Interviewer: The site offers a mixture of nonpolar side chains, exposed backbone and charged groups, spread over strands and loops. A binder has to cover the greasy parts without leaving polar groups stranded away from water. Our target is an AraC-type arabinose-binding/dimerisation domain-containing protein from Acidobacteriota, possibly just one domain of it, and our binder is a nanobody.

The target sequence is: MRSAAQSPFKVTHGAWGGLRPTELGERIQLRHLRGGASQACWLTMGAGSKVSTPGVAAECIVTVIEGRLTCLVLGNELQLLPTHHALIPPHVPFLLRAAGRTSATVLLHCSSTLPEWPELQAE

The starting nanobody is: EVQLVESGGGLVQAGESLRLSCAASGSTSRIFLMGWYRQPPGKQREGVAAITSRGYTFYAESVKGRFAISKANAKNTVYLQMNSLRPEDTAVYYCKVLTTSDEYWGQGTQVTVSS

Structure prediction before any mutation:
């Protein structure tokens, strides 16, 4: 006697633009994709805008999709261009700034089973 | 703005201890991290130790077991206890703070360790 089993073939897909944005302060939109074991945030940051976090309980990967990003982390000031990345250790705070006169698009990814992500604050 | 004041530097013999302190004032409500960085003579600035608002600590490998960072949250003050000092620890030590909006650096305090 066996009851129903869950299907292993379900795949979620789509375009980032199809996800509902959340406004994070003025001129910042975030789109959040949350799975069972990982999470990602697509950030659209207006020129000069800032986003920060006190850190998460997992490694965090910051990837620049478009624009120029300044990342302040552990006393480093990183200048990141499209395709550049930063791998940030667990619990480390960081601040992202859309540098220069243009907007920036940033993908934040974290592998976490904990509900702490994202604690993003706009300035 | 955040203002940082370091103190506690000085001249000591190898094997002795010093305690650095850094008090933050001004717009301090959004501090995420306080830490210590040092610049040895003729070298680039390097990280020494940091503590987050949630209490996580980070240390350079060269100071693990000898240095301890701590904070007094009510005073927005971070301390660096430096034990078993060596001549290679000679440097200007800078306090740094990361807030939700920017980072801020202190003026630095000299630590000199003679053999």
């Amino acid at each position: 006697m066996r009851s129903a089993a869950q299907s292993p073939f379900k795949v979620t897909h789509g375009a980032w633009g199809g996800l509902r944005p959340t406004e994070l302060g003025e001129r910042i939109q975030l789109r959040h994709l949350r799975g069972g074991a990982s999470q990602a945030c697509w950030l659209t940051m207006g020129a000069g805008s800032k986003v920060s976090t006190p850190g998460v309980a997992a490694e965090c990967i910051v990837t620049v999709i478009e624009g120029r990003l300044t990342c302040l982390v552990l006393g480093n000031e990183l200048q990141l261009l499209p395709t550049h990345h930063a791998l940030i250790p667990p619990h480390v705070p960081f601040l992202l700034r859309a540098a220069g006169r243009t907007s920036a698009t940033v993908l934040l990814h974290c592998s976490s089973t904990l509900p702490e992500w994202p604690e993003l604050q706009a300035e | 703005e955040v203002q940082l004041v370091e103190s506690g530097g000085g001249l000591v013999q190898a094997g002795e201890s010093l305690r650095l302190s850094c008090a933050a004032s001004g717009s301090t409500s959004r501090i995420f991290l306080m830490g210590w960085y040092r610049q040895p003579p003729g070298k680039q600035r390097e990280g020494v130790a940091a503590i987050t608002s949630r209490g996580y600590t980070f240390y350079a490998e060269s100071v693990k077991g000898r240095f301890a960072i701590s904070k007094a949250n009510a005073k927005n003050t971070v301390y660096l206890q430096m034990n078993s000092l060596r001549p290679e620890d000679t440097a200007v030590y800078y306090c740094k703070v990361l807030t939700t909006s920017d980072e801020y650096w202190g003026q630095g305090t000299q630590v000199t360790v003679s053999s």

What kind of evidence do we have?

Designer: Every structure and outcome here is predicted by computation, and none is measured. Each design is compared with the running best, initially the starting nanobody. Residues are numbered sequentially along each chain, without an antibody numbering scheme.

Interviewer: What happens with tyrosine in place of Thr52, in the binder's CDR2?

Designer: The design ranks far worse. Threonine packs against the target's Pro93, whereas with tyrosine the complex has no reliable predicted arrangement. The likely reason is that a large ring cannot fit where a compact side chain sits.

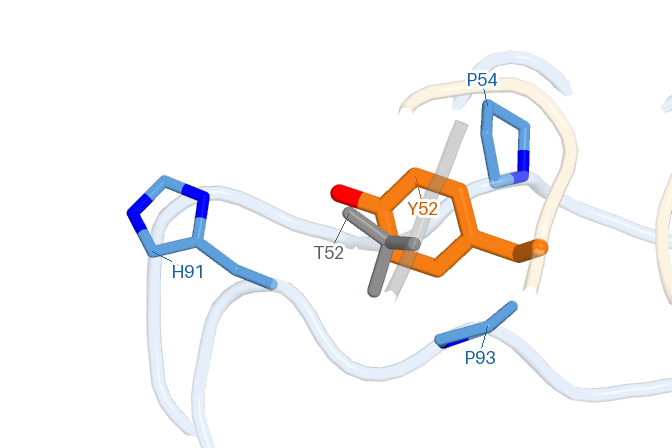
Tyrosine in place of binder Thr52 near target Pro54, His91 and Pro93, with the old side chain gray, the new one orange and target residues blue. Here and below, any dashes link polar atoms that lie close in one sampled model; the text follows the consensus of the predictions, so the two can differ.

Interviewer: And isoleucine in place of Thr100, in CDR3?

Designer: That is predicted to be tolerated, with no real gain, so threonine stays. The backbone hydrogen bond to the target's Ser52 survives. The hydrogen bond to target Glu123 gives way to packing against target Gln121, perhaps an even trade.

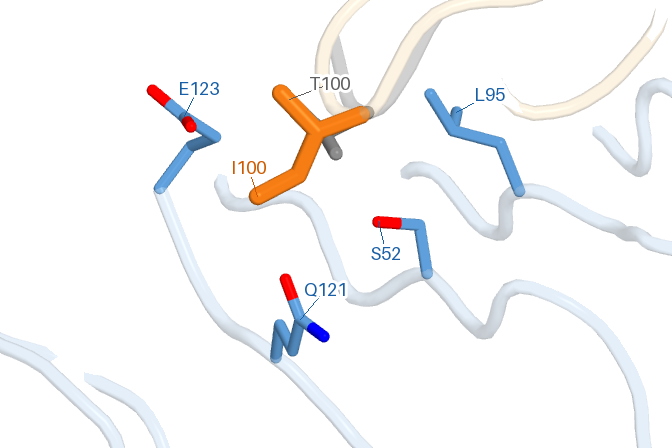
Isoleucine in place of binder Thr100, with target Ser52, Leu95, Gln121 and Glu123.

Interviewer: How about two CDR2 mutations together, glutamate in place of Arg54 and isoleucine in place of Phe58?

Designer: The pair is predicted to be severely damaging. Originally Arg54 lies against the target's Pro54 and forms a salt bridge with its Glu119, while Phe58 packs on its Val92. Afterwards the nanobody cannot be placed with confidence. Glutamate could repel Glu119, but this design cannot separate that from the loss of the ring.

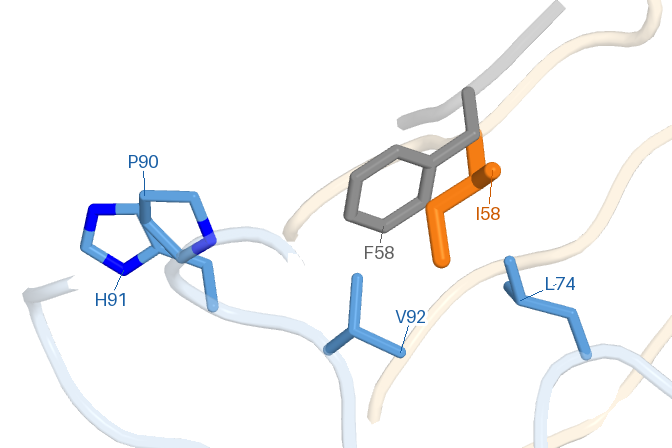
Isoleucine in place of binder Phe58, with target Leu74, Pro90, His91 and Val92.

Interviewer: What about asparagine in place of Phe58, alone?

Designer: It ranks far worse, and the docking becomes uncertain. A small polar amide is probably a poor substitute for a broad nonpolar ring against the target's Val92.

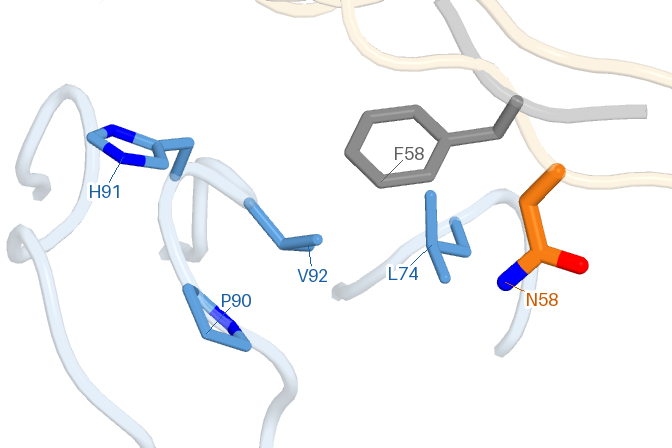
Asparagine in place of binder Phe58, with target Leu74, Pro90, His91 and Val92.

Interviewer: And isoleucine in place of Phe58, with nothing else changed?

Designer: This also ranks far worse, with no dependable model of the complex. Isoleucine is hydrophobic, so the contact with target Val92 seems to need the reach or flat shape of phenylalanine too. Since this mutation is enough to explain the earlier pair's result, the effect of glutamate at binder position 54 remains unknown.

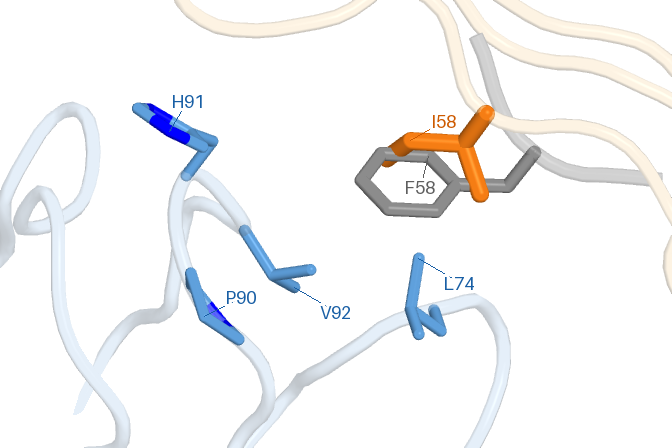
Isoleucine in place of binder Phe58, shown beside target Leu74, Pro90, His91 and Val92.

Interviewer: Nearby in CDR2, what does arginine in place of Tyr56 do?

Designer: It is predicted to be very damaging. Tyrosine both packs on the target's His91 and hydrogen-bonds to it, and with arginine no convincing docking emerges. A flexible, charged chain may be unable to reproduce the ring's fit against histidine.

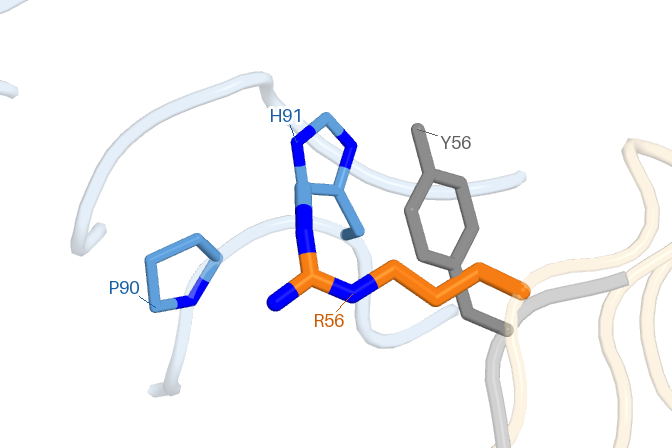
Arginine in place of binder Tyr56, with target Pro90 and His91.

Interviewer: Suppose we take leucine in place of Tyr56, together with valine in place of Thr100.

Designer: That design ranks far worse, and its binding arrangement is unresolved. The mutations remove the hydroxyls that reach target His91 and Glu123, along with the tyrosine ring. Since isoleucine is tolerated at binder position 100, I suspect the leucine more, but neither mutation is isolated.

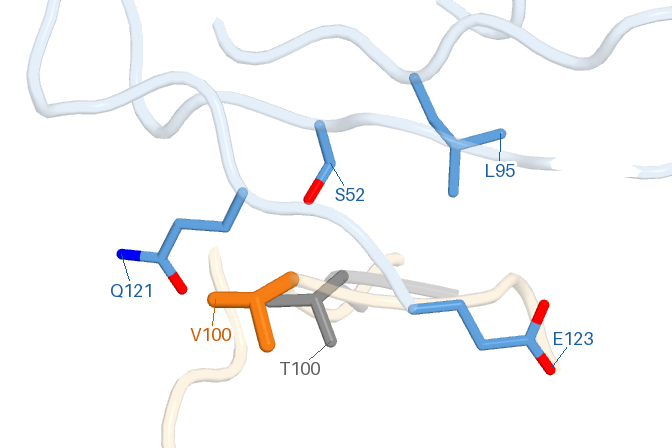
Valine in place of binder Thr100, with target Ser52, Leu95, Gln121 and Glu123.

Interviewer: What of methionine in place of Glu103, in CDR3?

Designer: The mutation is predicted to be advantageous, and it enters the running best. Glutamate sits close to the target's Glu77, negative charge beside negative charge. Methionine is neutral and packs on target Leu72 and Gly75, while the binder's Lys96 gains a hydrogen bond to the Gly75 backbone. Relief of repulsion and added nonpolar contact plausibly both contribute.

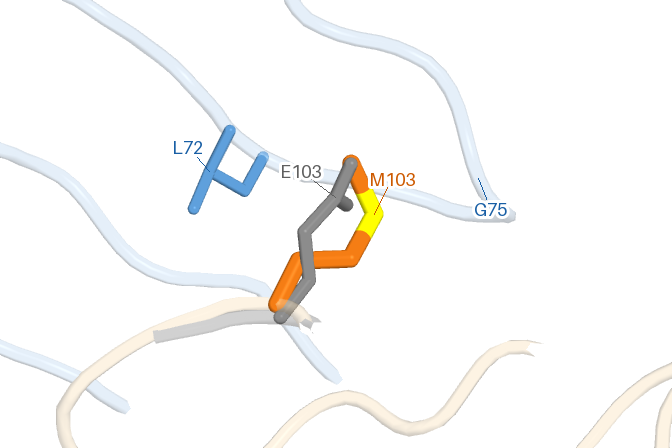
Methionine in place of binder Glu103, with target Leu72 and Gly75.

Interviewer: Over in CDR1, how does serine in place of Arg30 fare?

Designer: It ranks about the same, so arginine stays. The salt bridge to target Glu123 disappears, and serine finds no lasting partner. The binder's Ser101 switches from packing on Glu123 to hydrogen-bonding with it, and its Arg54 loses a hydrogen bond to the backbone of target Gly55. The salt bridge looks dispensable, perhaps because Ser101 compensates.

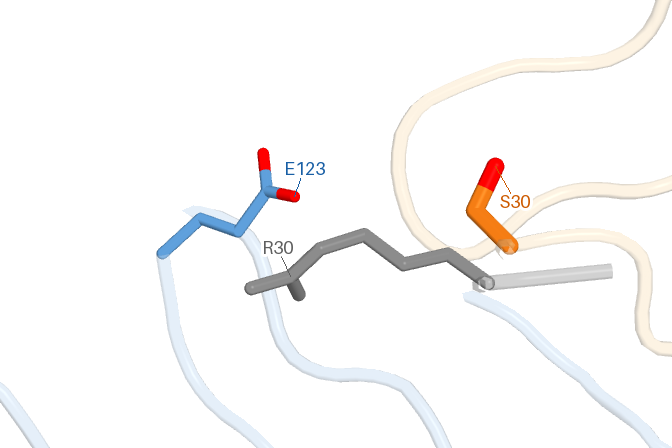
Serine in place of binder Arg30, with target Glu123.

Interviewer: In the same loop, what about leucine in place of Phe32 with methionine in place of Leu33?

Designer: Together they rank better, and both join Met103 in the running best. Phenylalanine touches target Ser52, Thr53, Pro54 and Pro93, while leucine keeps just the prolines. Methionine retains its predecessor's contact with Pro93 and also reaches target Leu74. The binder's Leu98 gains packing on target Leu95 as well. The nonpolar surfaces may mesh more closely, though neither mutation can claim the credit alone.

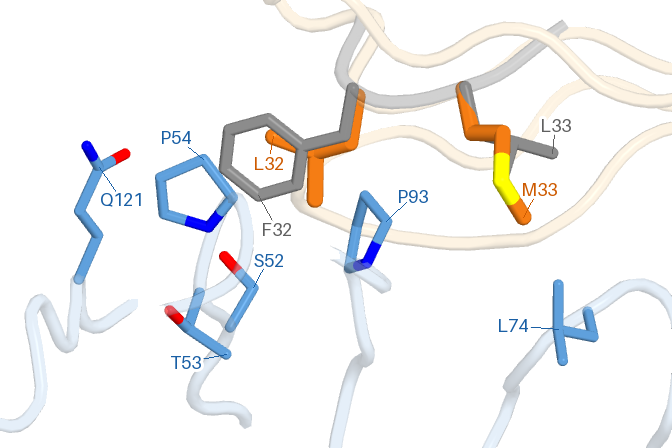
Leucine in place of binder Phe32 and methionine in place of Leu33, with target Ser52, Thr53, Pro54, Leu74, Pro93 and Gln121.

Interviewer: What comes of leucine in place of Tyr56, paired with arginine in place of Lys96 in CDR3?

Designer: The pair ranks worse and is dropped. Leucine still packs on target His91, which is all tyrosine does in the running best. Arginine, like lysine, packs on target Gly75 and hydrogen-bonds to its backbone. Elsewhere, binder Arg30 gains a hydrogen bond to target Gln121, while binder Leu98 loses target Leu95. That lost packing may matter, but the contacts do not tell us which mutation is responsible.

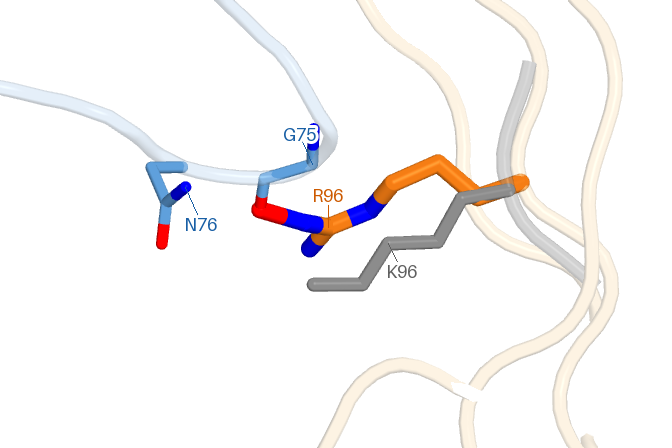
Arginine in place of binder Lys96, with target Gly75 and Asn76.

Interviewer: And glycine in place of Lys96?

Designer: This ranks better, so Gly96 is carried forward. Lysine's packing and hydrogen bond at target Gly75 both vanish, and glycine makes no steady contact. In the binder's framework, Trp105 regains packing on Gly75, while Tyr37 loses its hydrogen bond to the backbone of target Leu74. These contacts do not clearly explain the gain. Possibly a long, charged side chain costs more to accommodate here than its hydrogen bond repays.

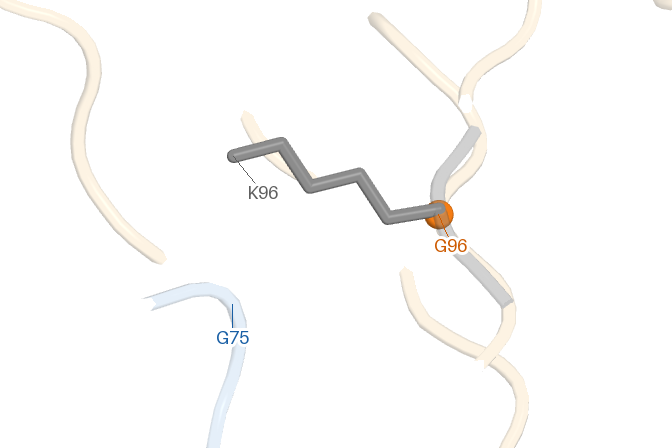
Glycine in place of binder Lys96, with target Gly75.

Interviewer: Back in CDR1, what about methionine in place of Leu32?

Designer: The ranking is essentially unchanged, and leucine stays. Methionine keeps target Pro93 but exchanges Pro54 for the target's Ser52 and Thr53. This patch appears to accept more than one shape of nonpolar side chain.

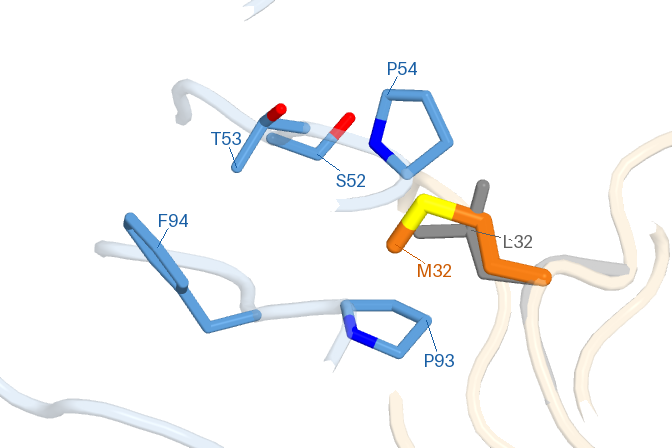
Methionine in place of binder Leu32, with target Ser52, Thr53, Pro54, Pro93 and Phe94.

Interviewer: How does alanine in place of the binder's Thr52 compare?

Designer: It is predicted to be tolerated, without displacing the running best. Alanine still packs on target Pro93, and binder Leu32 picks up contact with target Thr53. Set beside the tyrosine result, this suggests that the position needs to be small and can do without a hydroxyl.

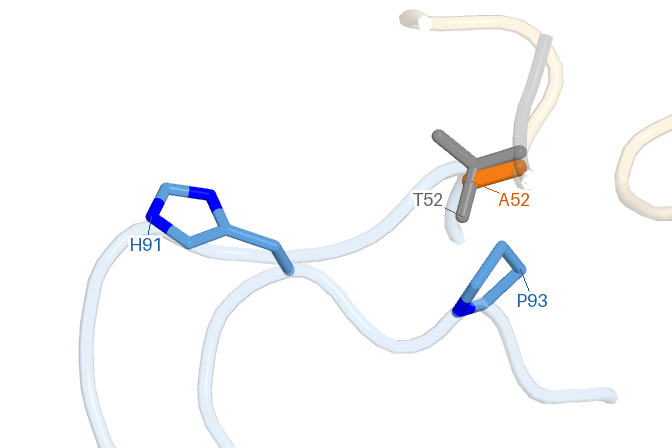
Alanine in place of binder Thr52, with target His91 and Pro93.

Interviewer: What does asparagine in place of Ser101 do in CDR3?

Designer: It ranks level with the running best, so serine remains. The backbone hydrogen bond to target Lys50 persists, the amide adds a hydrogen bond to that same residue, and binder Thr100 packs on target Glu123. The new bond may bring little because both partners could otherwise bond with water.

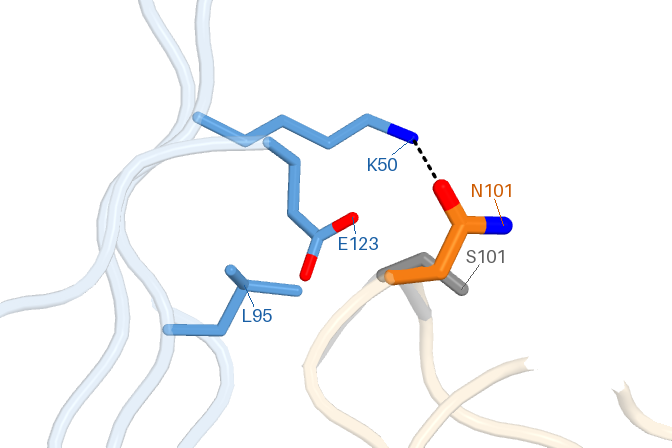
Asparagine in place of binder Ser101, with target Lys50, Leu95 and Glu123.

Interviewer: Consider arginine in place of Tyr56, with isoleucine in place of Thr99 in CDR3.

Designer: The combination is predicted to be severely damaging. Beforehand, Tyr56 rests on target His91 and Thr99 only grazes target Leu95. Afterwards there is no trustworthy docking to inspect. Arginine alone has the same effect in the starting nanobody, so it is the likelier cause, and we learn little about the isoleucine.

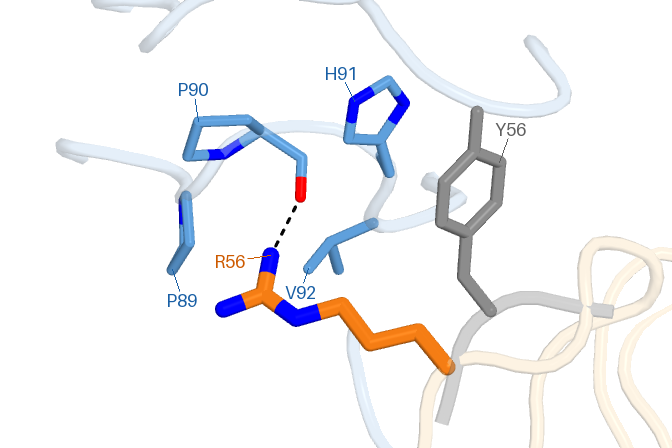
Arginine in place of binder Tyr56, with target Pro89, Pro90, His91 and Val92.

Interviewer: And histidine in place of Arg30, in CDR1?

Designer: That is predicted to be tolerated but brings no gain, and arginine is kept. In this running best, arginine merely brushes target Glu123, and histidine has no persistent contact. As with serine, the result suggests that this position contributes little.

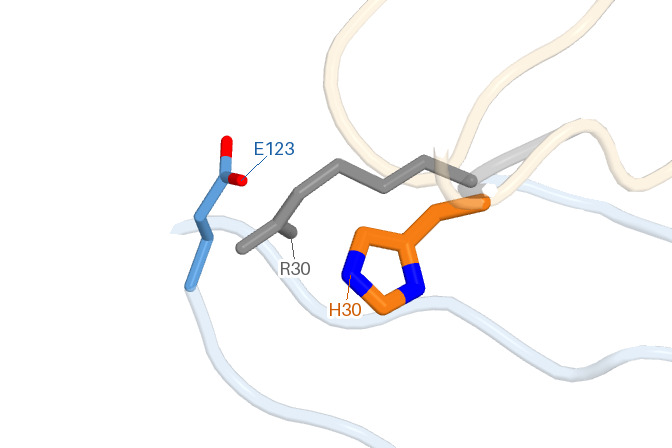
Histidine in place of binder Arg30, with target Glu123.

Interviewer: What happens with glycine in place of Leu98, in CDR3?

Designer: The design ranks worse, so leucine stays. Leucine lies against the target's Leu72, Pro93, Phe94 and Leu95, and glycine holds on to none of them. Binder Met33 also loses its contact with Pro93. Removing the side chain probably leaves a gap in the nonpolar interface and loosens the neighboring packing.

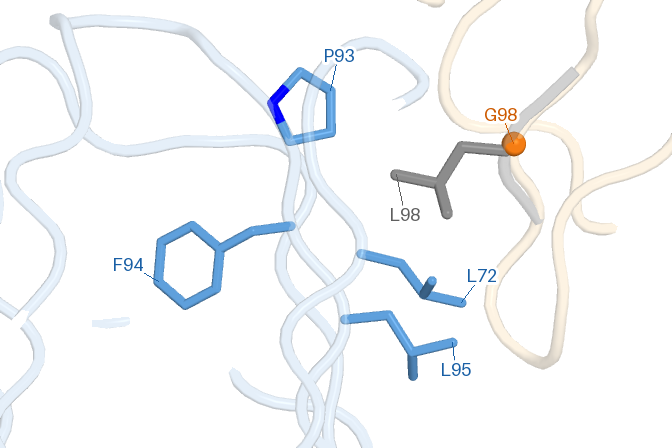
Glycine in place of binder Leu98, with target Leu72, Pro93, Phe94 and Leu95.

Interviewer: How about glycine in place of Ser101?

Designer: It ranks about the same, leaving the running best as it is. Glycine preserves the backbone hydrogen bond to target Lys50. Serine, asparagine and glycine all make that bond, which probably explains why the side chain matters so little.

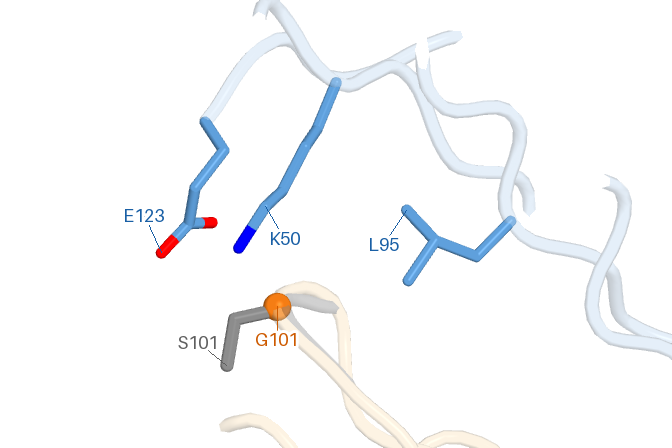
Glycine in place of binder Ser101, with target Lys50, Leu95 and Glu123.

Interviewer: Which design comes out best overall?

Designer: The one with leucine in place of Phe32, methionine in place of Leu33, glycine in place of Lys96 and methionine in place of Glu103. It ranks far better than the start, and its interface is predicted with confidence.

Its sequence is: EVQLVESGGGLVQAGESLRLSCAASGSTSRILMMGWYRQPPGKQREGVAAITSRGYTFYAESVKGRFAISKANAKNTVYLQMNSLRPEDTAVYYCGVLTTSDMYWGQGTQVTVSS

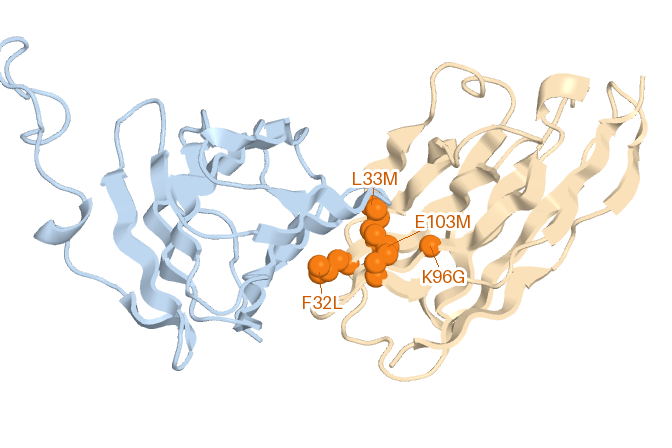
The whole final complex, with the target pale blue, the binder pale orange and the side chains that differ from the start as orange spheres.

Interviewer: So what does this target want from a binder?

Designer: The predictions favor well-fitted nonpolar cover around the target's Pro93, Leu72 and Leu74. The binder supplies it through Leu98, Met33 and a leucine or methionine at position 32, with neutral Met103 against target Leu72 and Gly75. Framework Tyr37 and Trp105 also meet Gly75, and beside them position 96 does better as glycine than as lysine.

In CDR2, the predictions favor the aromatic rings of Tyr56 and Phe58 against target His91 and Val92, and a small residue at binder position 52. Binder Arg54 keeps its salt bridge to target Glu119, though its importance is never tested alone. Binder positions 30, 100 and 101 are more forgiving, with 101 reaching target Lys50 through its backbone.

The changes to avoid are a bulky ring at binder position 52, giving up either CDR2 aromatic, stripping away the Leu98 side chain, and placing negative charge beside the target's Glu77.